# Fitting an antibody to a surface of mixed charge and hydrophobicity

Charged and nonpolar side chains make different demands on a binder. Nonpolar groups gain from being covered, while a carboxylate pays for the water it loses. Both lie close together at this site, which spans helices, strands and loops of a bacterial pyridoxamine 5'-phosphate oxidase N-terminal domain-containing protein.

Target sequence: MSDLKHRIYAMGKELQLMNVATVSPDNKPRVRYVAGKMDQELNLRFSTHLSSPKIGHLKANPVVSVTLGASHPGSPQWLQVEGRAEIMTSKEEREAFWFDALGAYFKGPDDPVYCIVLIRPTRIELGSIENPQPEVWQ

Starting antibody Fv: VH: QVQLVQSGAEVKKPGASVKVSCKASGYIDKGDAFHWVRQAPGQGLEWMGRIAIVNGITKYAPRLQDRVTMTRDTSTSTVYMELSSLRSEDTAVYYCARSTVRKGAFPYWGQGTTVTVSS VL: DVVMTQSPLSLPVTLGQPASISCKSSQSVLVFFGKILFNWFQQRPGQSPRRLIYEASTRTSGVPDRFSGSGSGTDFTLKISRVEAEDVGVYYCMQDYLGISTFGQGTRLEIK

Here is the predicted structure of the unmutated complex.
Amino acid sequence: MSDLKHRIYAMGKELQLMNVATVSPDNKPRVRYVAGKMDQELNLRFSTHLSSPKIGHLKANPVVSVTLGASHPGSPQWLQVEGRAEIMTSKEEREAFWFDALGAYFKGPDDPVYCIVLIRPTRIELGSIENPQPEVWQ
Amino acid sequence: QVQLVQSGAEVKKPGASVKVSCKASGYIDKGDAFHWVRQAPGQGLEWMGRIAIVNGITKYAPRLQDRVTMTRDTSTSTVYMELSSLRSEDTAVYYCARSTVRKGAFPYWGQGTTVTVSS
Amino acid sequence: DVVMTQSPLSLPVTLGQPASISCKSSQSVLVFFGKILFNWFQQRPGQSPRRLIYEASTRTSGVPDRFSGSGSGTDFTLKISRVEAEDVGVYYCMQDYLGISTFGQGTRLEIK
């Protein structure tokens, strides 16, 4: 595993707010906060409601852009991810991602409207305050 | 309706470990999580960590993550907290607390388990 | 790290008078799916804590309506409209940030 891959994973591994941008059917950018995290293969996952507008966007166009890794206003580094989304509804995916704060919105990990969006990166940029050129993982 | 019953008081020497249990009466929802919170004599509440029931995933307070382990046994509706390398400052009452899908964060607390660490 | 700062730390109150406890977070409390993940707990002498308020302002079932919670962002307040003898104890604020819980240091309420 490359040094860059380890540094990216270290920034994304903990559950955090991410910004996920999708393309609407009328070719407009739409972005929202989601709660998600990165796995050791650098894939991203977040939970959402199956009937939300972002699910319709992703079914029509799975290309996404994601920002994460900045935990507070003074964060010196951040991640920008380009990738493709897949909507996951299996019991295994829903249970593996579940955390108790989701209960404020979903009726548990078996709630039929609870789904996971898996994002497979095609490009990740590690940006920093100190360096105008990002480090790129592909 | 729901009760959390913890194991009895413990007296330990420095350097030992303690394992405290917390048994829920009745059904545990897959979406529930169990948290451990301790309180040293005369002090406030300190969150130690939590374990999610459905997947067993834990999150620990950074100050304790090298010494604390939380586990669950869904067949007996019991969760455990083990704290190793005990020091005198670990003397406290240890509470389990349950977050539920229906009632949110920490509607249920155990009775507390006193752990005394003395040389 | 998030820090929750309560004031006052000690609150002597005359029976029947109002009480107010402030809790300030070092960063905005998370709003998750429209819910403010902020709570108040009461611990009476010799007892386990019990939840009074969740989602910043929602009273837990069985909690008297003399208790009320308010606030948003970084500033939160617990009010007791008329303090009764059974209200003696320590009050804690708590926020939940994606599975990490952080308590304030506590406010001891006593009857003068």

All structures and outcomes here are computed predictions, and none is measured. Numbering runs sequentially along each chain, without a standard antibody scheme. Each step alters the reference, the best design so far, and is compared with it.

## Step 1: Light-chain F33Y

Against the starting design, light-chain F33Y is predicted to win on binding. In CDR-L1, phenylalanine rests against target L102 and Y105, whereas tyrosine meets Y105 and F106. The substitution keeps an aromatic ring and adds a hydroxyl, which may suit an aromatic patch bordered by polar backbone. F33Y enters the reference.

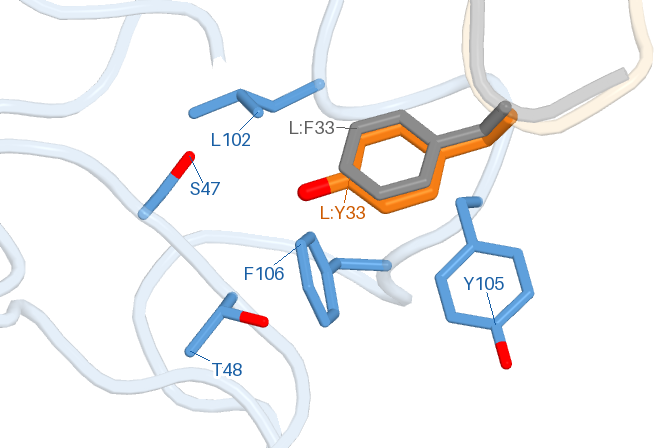
Light-chain F33Y, with the old side chain gray, the new one orange, and target S47, T48, L102, Y105 and F106 blue. In every panel, a dashed line is a polar contact in that particular model; the text counts only contacts that most of the models share.

## Step 2: Heavy-chain G31S and V101S, light-chain Y33F

The variant with heavy-chain G31S and V101S and light-chain Y33F is predicted to bind far less tightly than the reference. Beforehand, the heavy-chain G31 backbone hydrogen-bonds to target W98, heavy-chain V101 covers target K107 and G108, and light-chain Y33 occupies the aromatic patch. The variant cannot be placed reliably, so its contacts are unknown and no single substitution takes the blame. All are discarded.

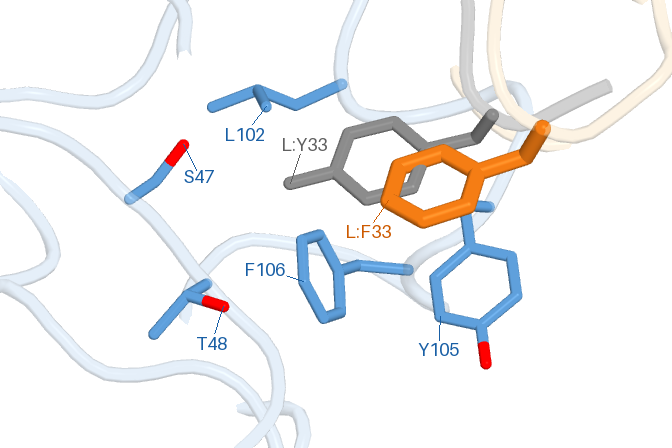
Light-chain Y33F, overlaid on the reference pose near target L102, Y105 and F106.

## Step 3: Light-chain Y33F and G99L

Light-chain Y33F with G99L gives a predicted impairment. In CDR-L3, leucine reaches target L15 and F99, where glycine has no lasting contact. Light-chain F33 keeps target Y105, adding a backbone hydrogen bond, but loses F106. Elsewhere, heavy-chain S99 loses its hydrogen bond to target D100, and light-chain L98 leaves target F99. These losses may outweigh the added nonpolar contact. The reference stands.

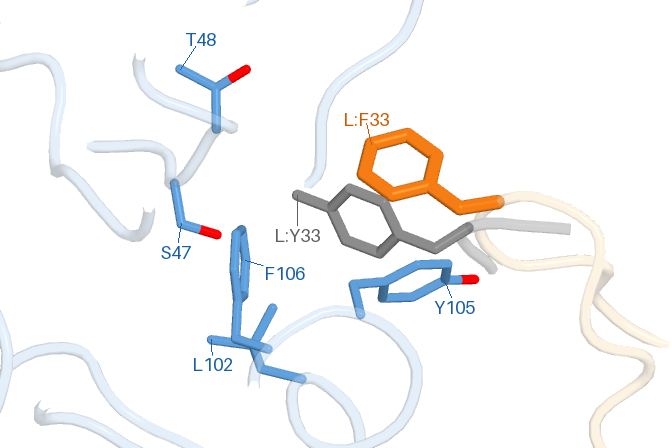
Light-chain Y33F beside target S47, T48, L102, Y105 and F106.

## Step 4: Light-chain D96Q

Against the reference, light-chain D96Q is expected to lose heavily on binding. This CDR-L3 aspartate lies near target D100, so a neutral amide might be thought to relieve repulsion. Yet the variant has no dependable bound structure, and the old contacts do not explain the loss. The reference is unchanged.

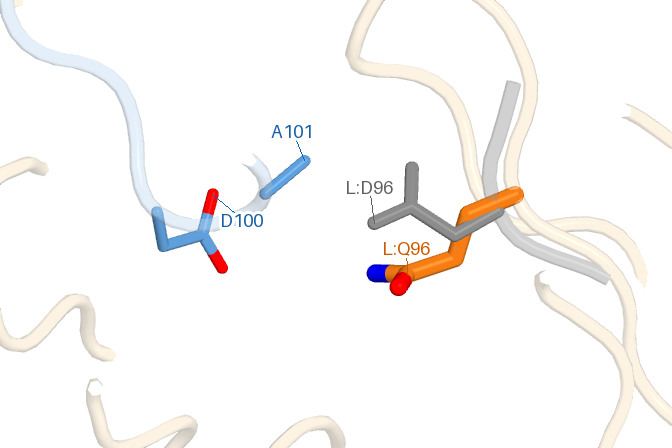
Light-chain D96Q, overlaid on the reference pose near target D100 and A101.

## Step 5: Light-chain L98H

The light-chain L98H variant is modelled as binding far less tightly than the reference. The CDR-L3 leucine nestles against target L15, Q16 and F99, while the histidine variant finds no trustworthy placement. A flat, polar imidazole is plausibly a poor match for this largely nonpolar patch. Leucine stays.

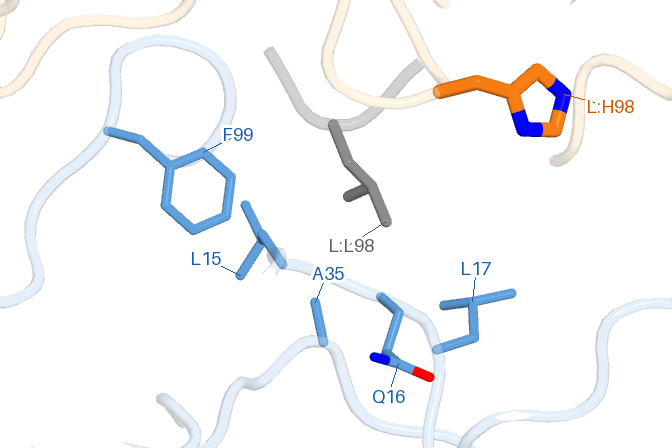
Light-chain L98H, overlaid on the reference pose near target L15, Q16 and F99.

## Step 6: Light-chain Y97V and L98M

Light-chain Y97V with L98M gives a large predicted impairment. Tyrosine only grazes target L17, and valine makes no lasting contact. Methionine keeps target L15 but trades Q16 and F99 for L17 and A35.

CDR-L1 is affected too: light-chain L30 loses target L17, and light-chain F32 exchanges target F99 and A101 for Y105. The pair appears to disturb how neighboring loops share the surface, and neither substitution is kept.

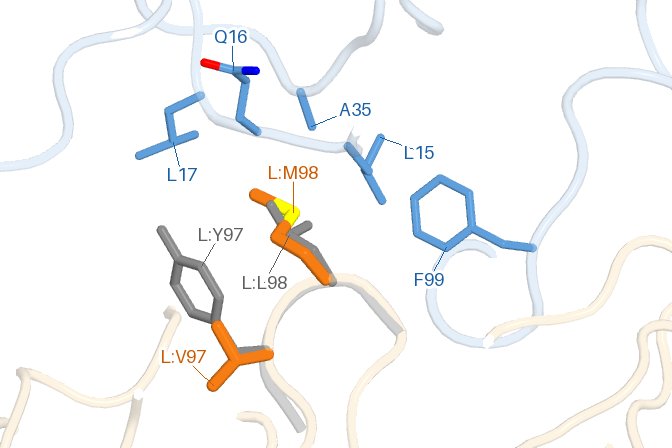
Light-chain Y97V and L98M beside target L15, Q16, L17, A35 and F99.

## Step 7: Heavy-chain S99E, light-chain L37N

Against the reference, heavy-chain S99E with light-chain L37N is predicted to lose by a wide margin. The CDR-H3 serine touches and hydrogen-bonds to target D100, while the leucine just brushes target A101. The variant's placement is uncertain. Repulsion between glutamate and target D100 is a plausible cause, although L37N may contribute. Both are dropped.

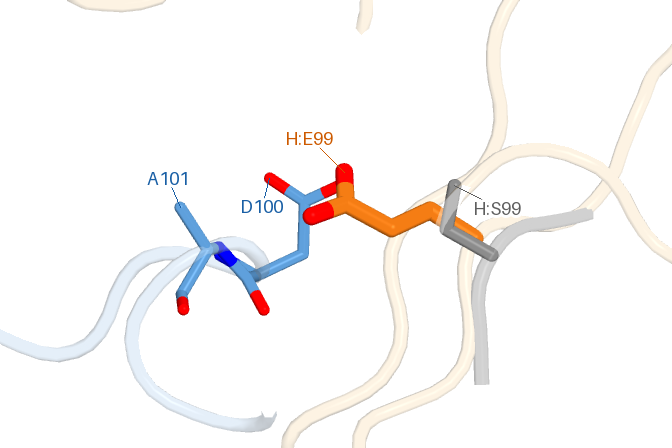
Heavy-chain S99E, overlaid on the reference pose near target D100 and A101.

## Step 8: Heavy-chain V101L

The heavy-chain V101L variant is computed to bind less tightly than the reference. In CDR-H3, valine lies against target K107 and G108. Leucine keeps both and also reaches target W98, so the contacts alone do not explain the decline. The compact, beta-branched valine may fit with less strain, and it stays.

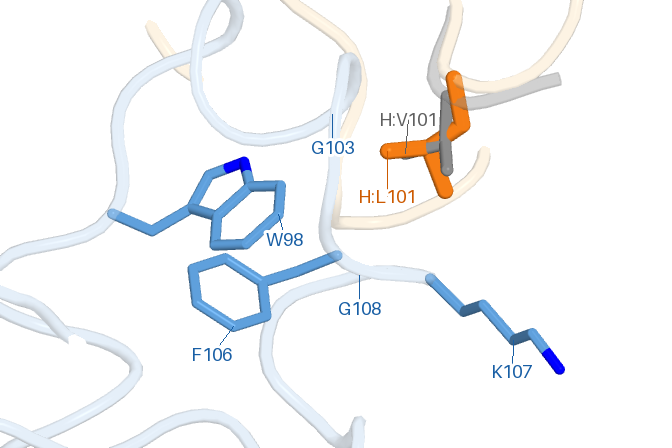
Heavy-chain V101L beside target W98, G103, F106, K107 and G108.

## Step 9: Light-chain D96Q and G99L

Light-chain D96Q with G99L gives a predicted improvement. Glutamine replaces a like-charge approach to target D100 with a hydrogen bond, although heavy-chain S99 loses its own bond to that residue. Leucine covers target L15 and F99, which glycine does not reach.

D96Q alone fares far worse on the same reference, so G99L makes the difference here, perhaps by anchoring CDR-L3 where the amide can meet the carboxylate. G99L is not tested alone. Both enter the reference.

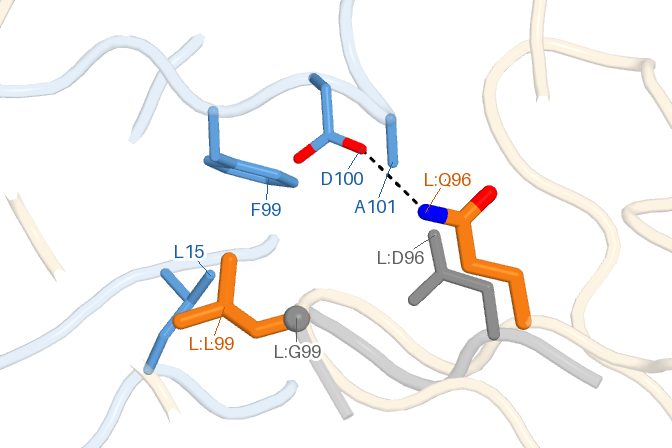
Light-chain D96Q and G99L beside target L15, F99, D100 and A101.

## Step 10: Heavy-chain V54D and S99M

Against the reference, heavy-chain V54D with S99M is expected to lose badly on binding. The CDR-H2 valine sits against target E95 and W98, and the serine against target D100. No reliable complex emerges for the variant. Aspartate could repel target E95, and methionine could crowd target D100, but their effects cannot be separated. Neither is kept.

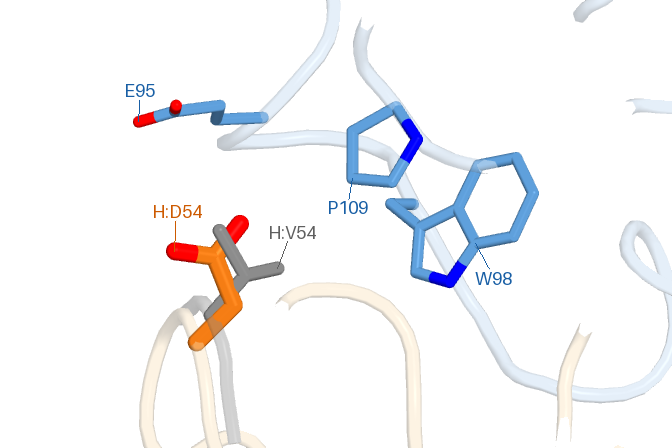
Heavy-chain V54D, overlaid on the reference pose near target E95, W98 and P109.

## Step 11: Light-chain F32L

The light-chain F32L variant is predicted to bind about as tightly as the reference. Leucine preserves the phenylalanine's contacts with target F99, A101 and L102, giving up only A35. Nonpolar bulk thus seems to matter more than aromaticity at this CDR-L1 position. The reference is unchanged.

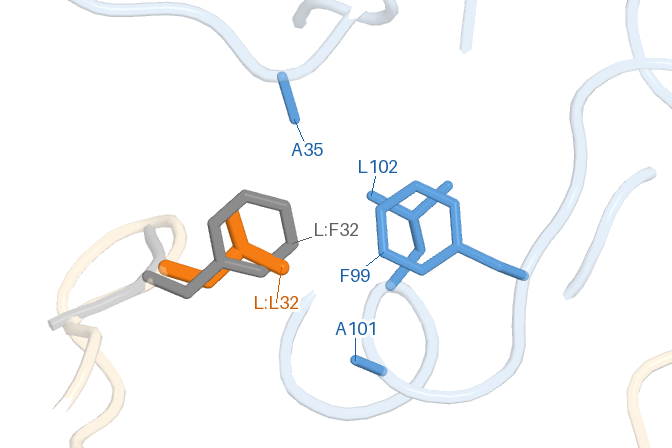
Light-chain F32L beside target A35, F99, A101 and L102.

## Step 12: Heavy-chain I57Y and K59V

Heavy-chain I57Y with K59V gives a predicted impairment. In CDR-H2, isoleucine skims target K37 and A96, and tyrosine is just as loosely engaged with target K13, E14 and K37. Valine removes the lysine's salt bridge to target E14 and offers no replacement, which may explain the decline. Elsewhere, light-chain K35 gains a hydrogen bond to the target A104 backbone, while light-chain Y33 loses one to the target S47 backbone. The pair is discarded.

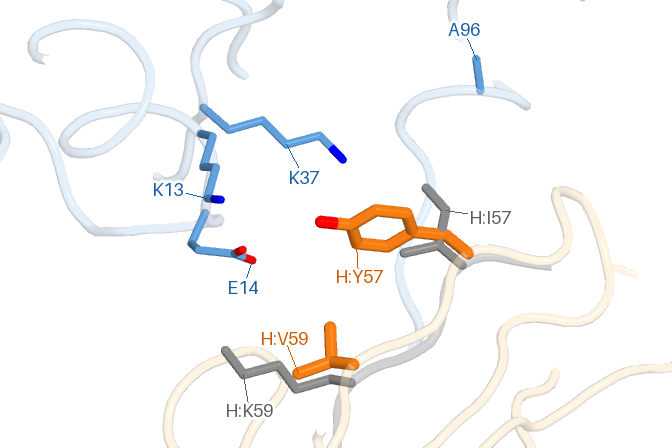
Heavy-chain I57Y and K59V beside target K13, E14, K37 and A96.

## Step 13: Light-chain L98I

Against the reference, light-chain L98I is predicted to lose on binding. Both isomers contact target L15, Q16 and F99, so no lost partner accounts for the result. Moving the branch toward the backbone may spoil the fit, a sensitivity to shape consistent with the histidine and methionine variants. Leucine stays.

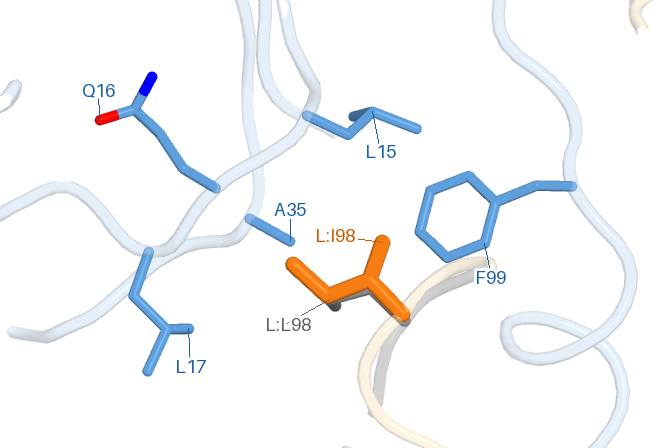
Light-chain L98I beside target L15, Q16, L17, A35 and F99.

## Step 14: Heavy-chain I57N and T100V, light-chain F32L

The variant with heavy-chain I57N and T100V and light-chain F32L is predicted to bind more tightly than the reference. Asparagine turns a glancing contact into a hydrogen bond to the target A96 backbone. Heavy-chain position 100 has no lasting target contact before or after, and F32L again gives up only target A35.

Hydrogen bonds also appear from heavy-chain S99 to target D100, between the backbones of heavy-chain R102 and target G103, and from light-chain Y33 to the target T48 backbone. Since F32L alone ties, the heavy-chain substitutions probably contribute, though neither is isolated. All three are kept.

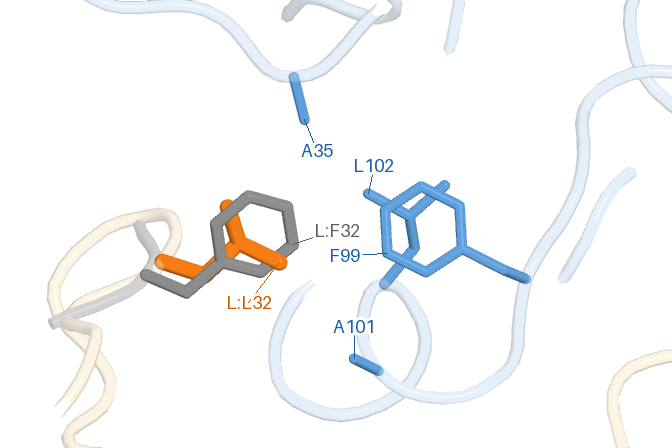
Light-chain F32L near target A35, F99, A101 and L102.

## The resulting design

The best design overall carries heavy-chain I57N and T100V with light-chain F32L, F33Y, D96Q and G99L. Its predicted binding is far better than that of the start, and its interface is modelled with confidence.

Final sequence: VH: QVQLVQSGAEVKKPGASVKVSCKASGYIDKGDAFHWVRQAPGQGLEWMGRIAIVNGNTKYAPRLQDRVTMTRDTSTSTVYMELSSLRSEDTAVYYCARSVVRKGAFPYWGQGTTVTVSS VL: DVVMTQSPLSLPVTLGQPASISCKSSQSVLVLYGKILFNWFQQRPGQSPRRLIYEASTRTSGVPDRFSGSGSGTDFTLKISRVEAEDVGVYYCMQQYLLISTFGQGTRLEIK

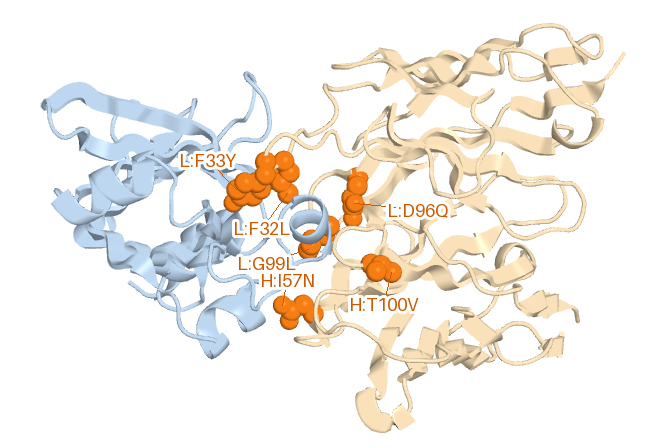
The whole final complex, with the target pale blue, the binder pale orange, and side chains that differ from the start as orange spheres.

## What this target wants from a binder

The predictions favor hydrogen-bond donors and positive charge around the target's carboxylates. Target D100 is met by heavy-chain H35, R50 and a small S99, along with light-chain Q96, which is favored only alongside light-chain L99. Heavy-chain K30 pairs with target E95 and D110, and heavy-chain K59 with target E14.

On nonpolar surfaces, they favor particular shapes: leucines at light-chain 98 and 99 over target L15 and F99, leucine or phenylalanine at light-chain 32, and compact valines at heavy-chain 54 and 101. Exposed target backbone suits the polar groups of heavy-chain N55 and N57 and of light-chain Y33, whose ring also meets target Y105 and F106.

They disfavor variants that introduce acids near target E95 or D100, enlarge heavy-chain 99 or 101, remove the salt bridge to target E14, or reshape light-chain L98, although several of these cautions rest on combined substitutions.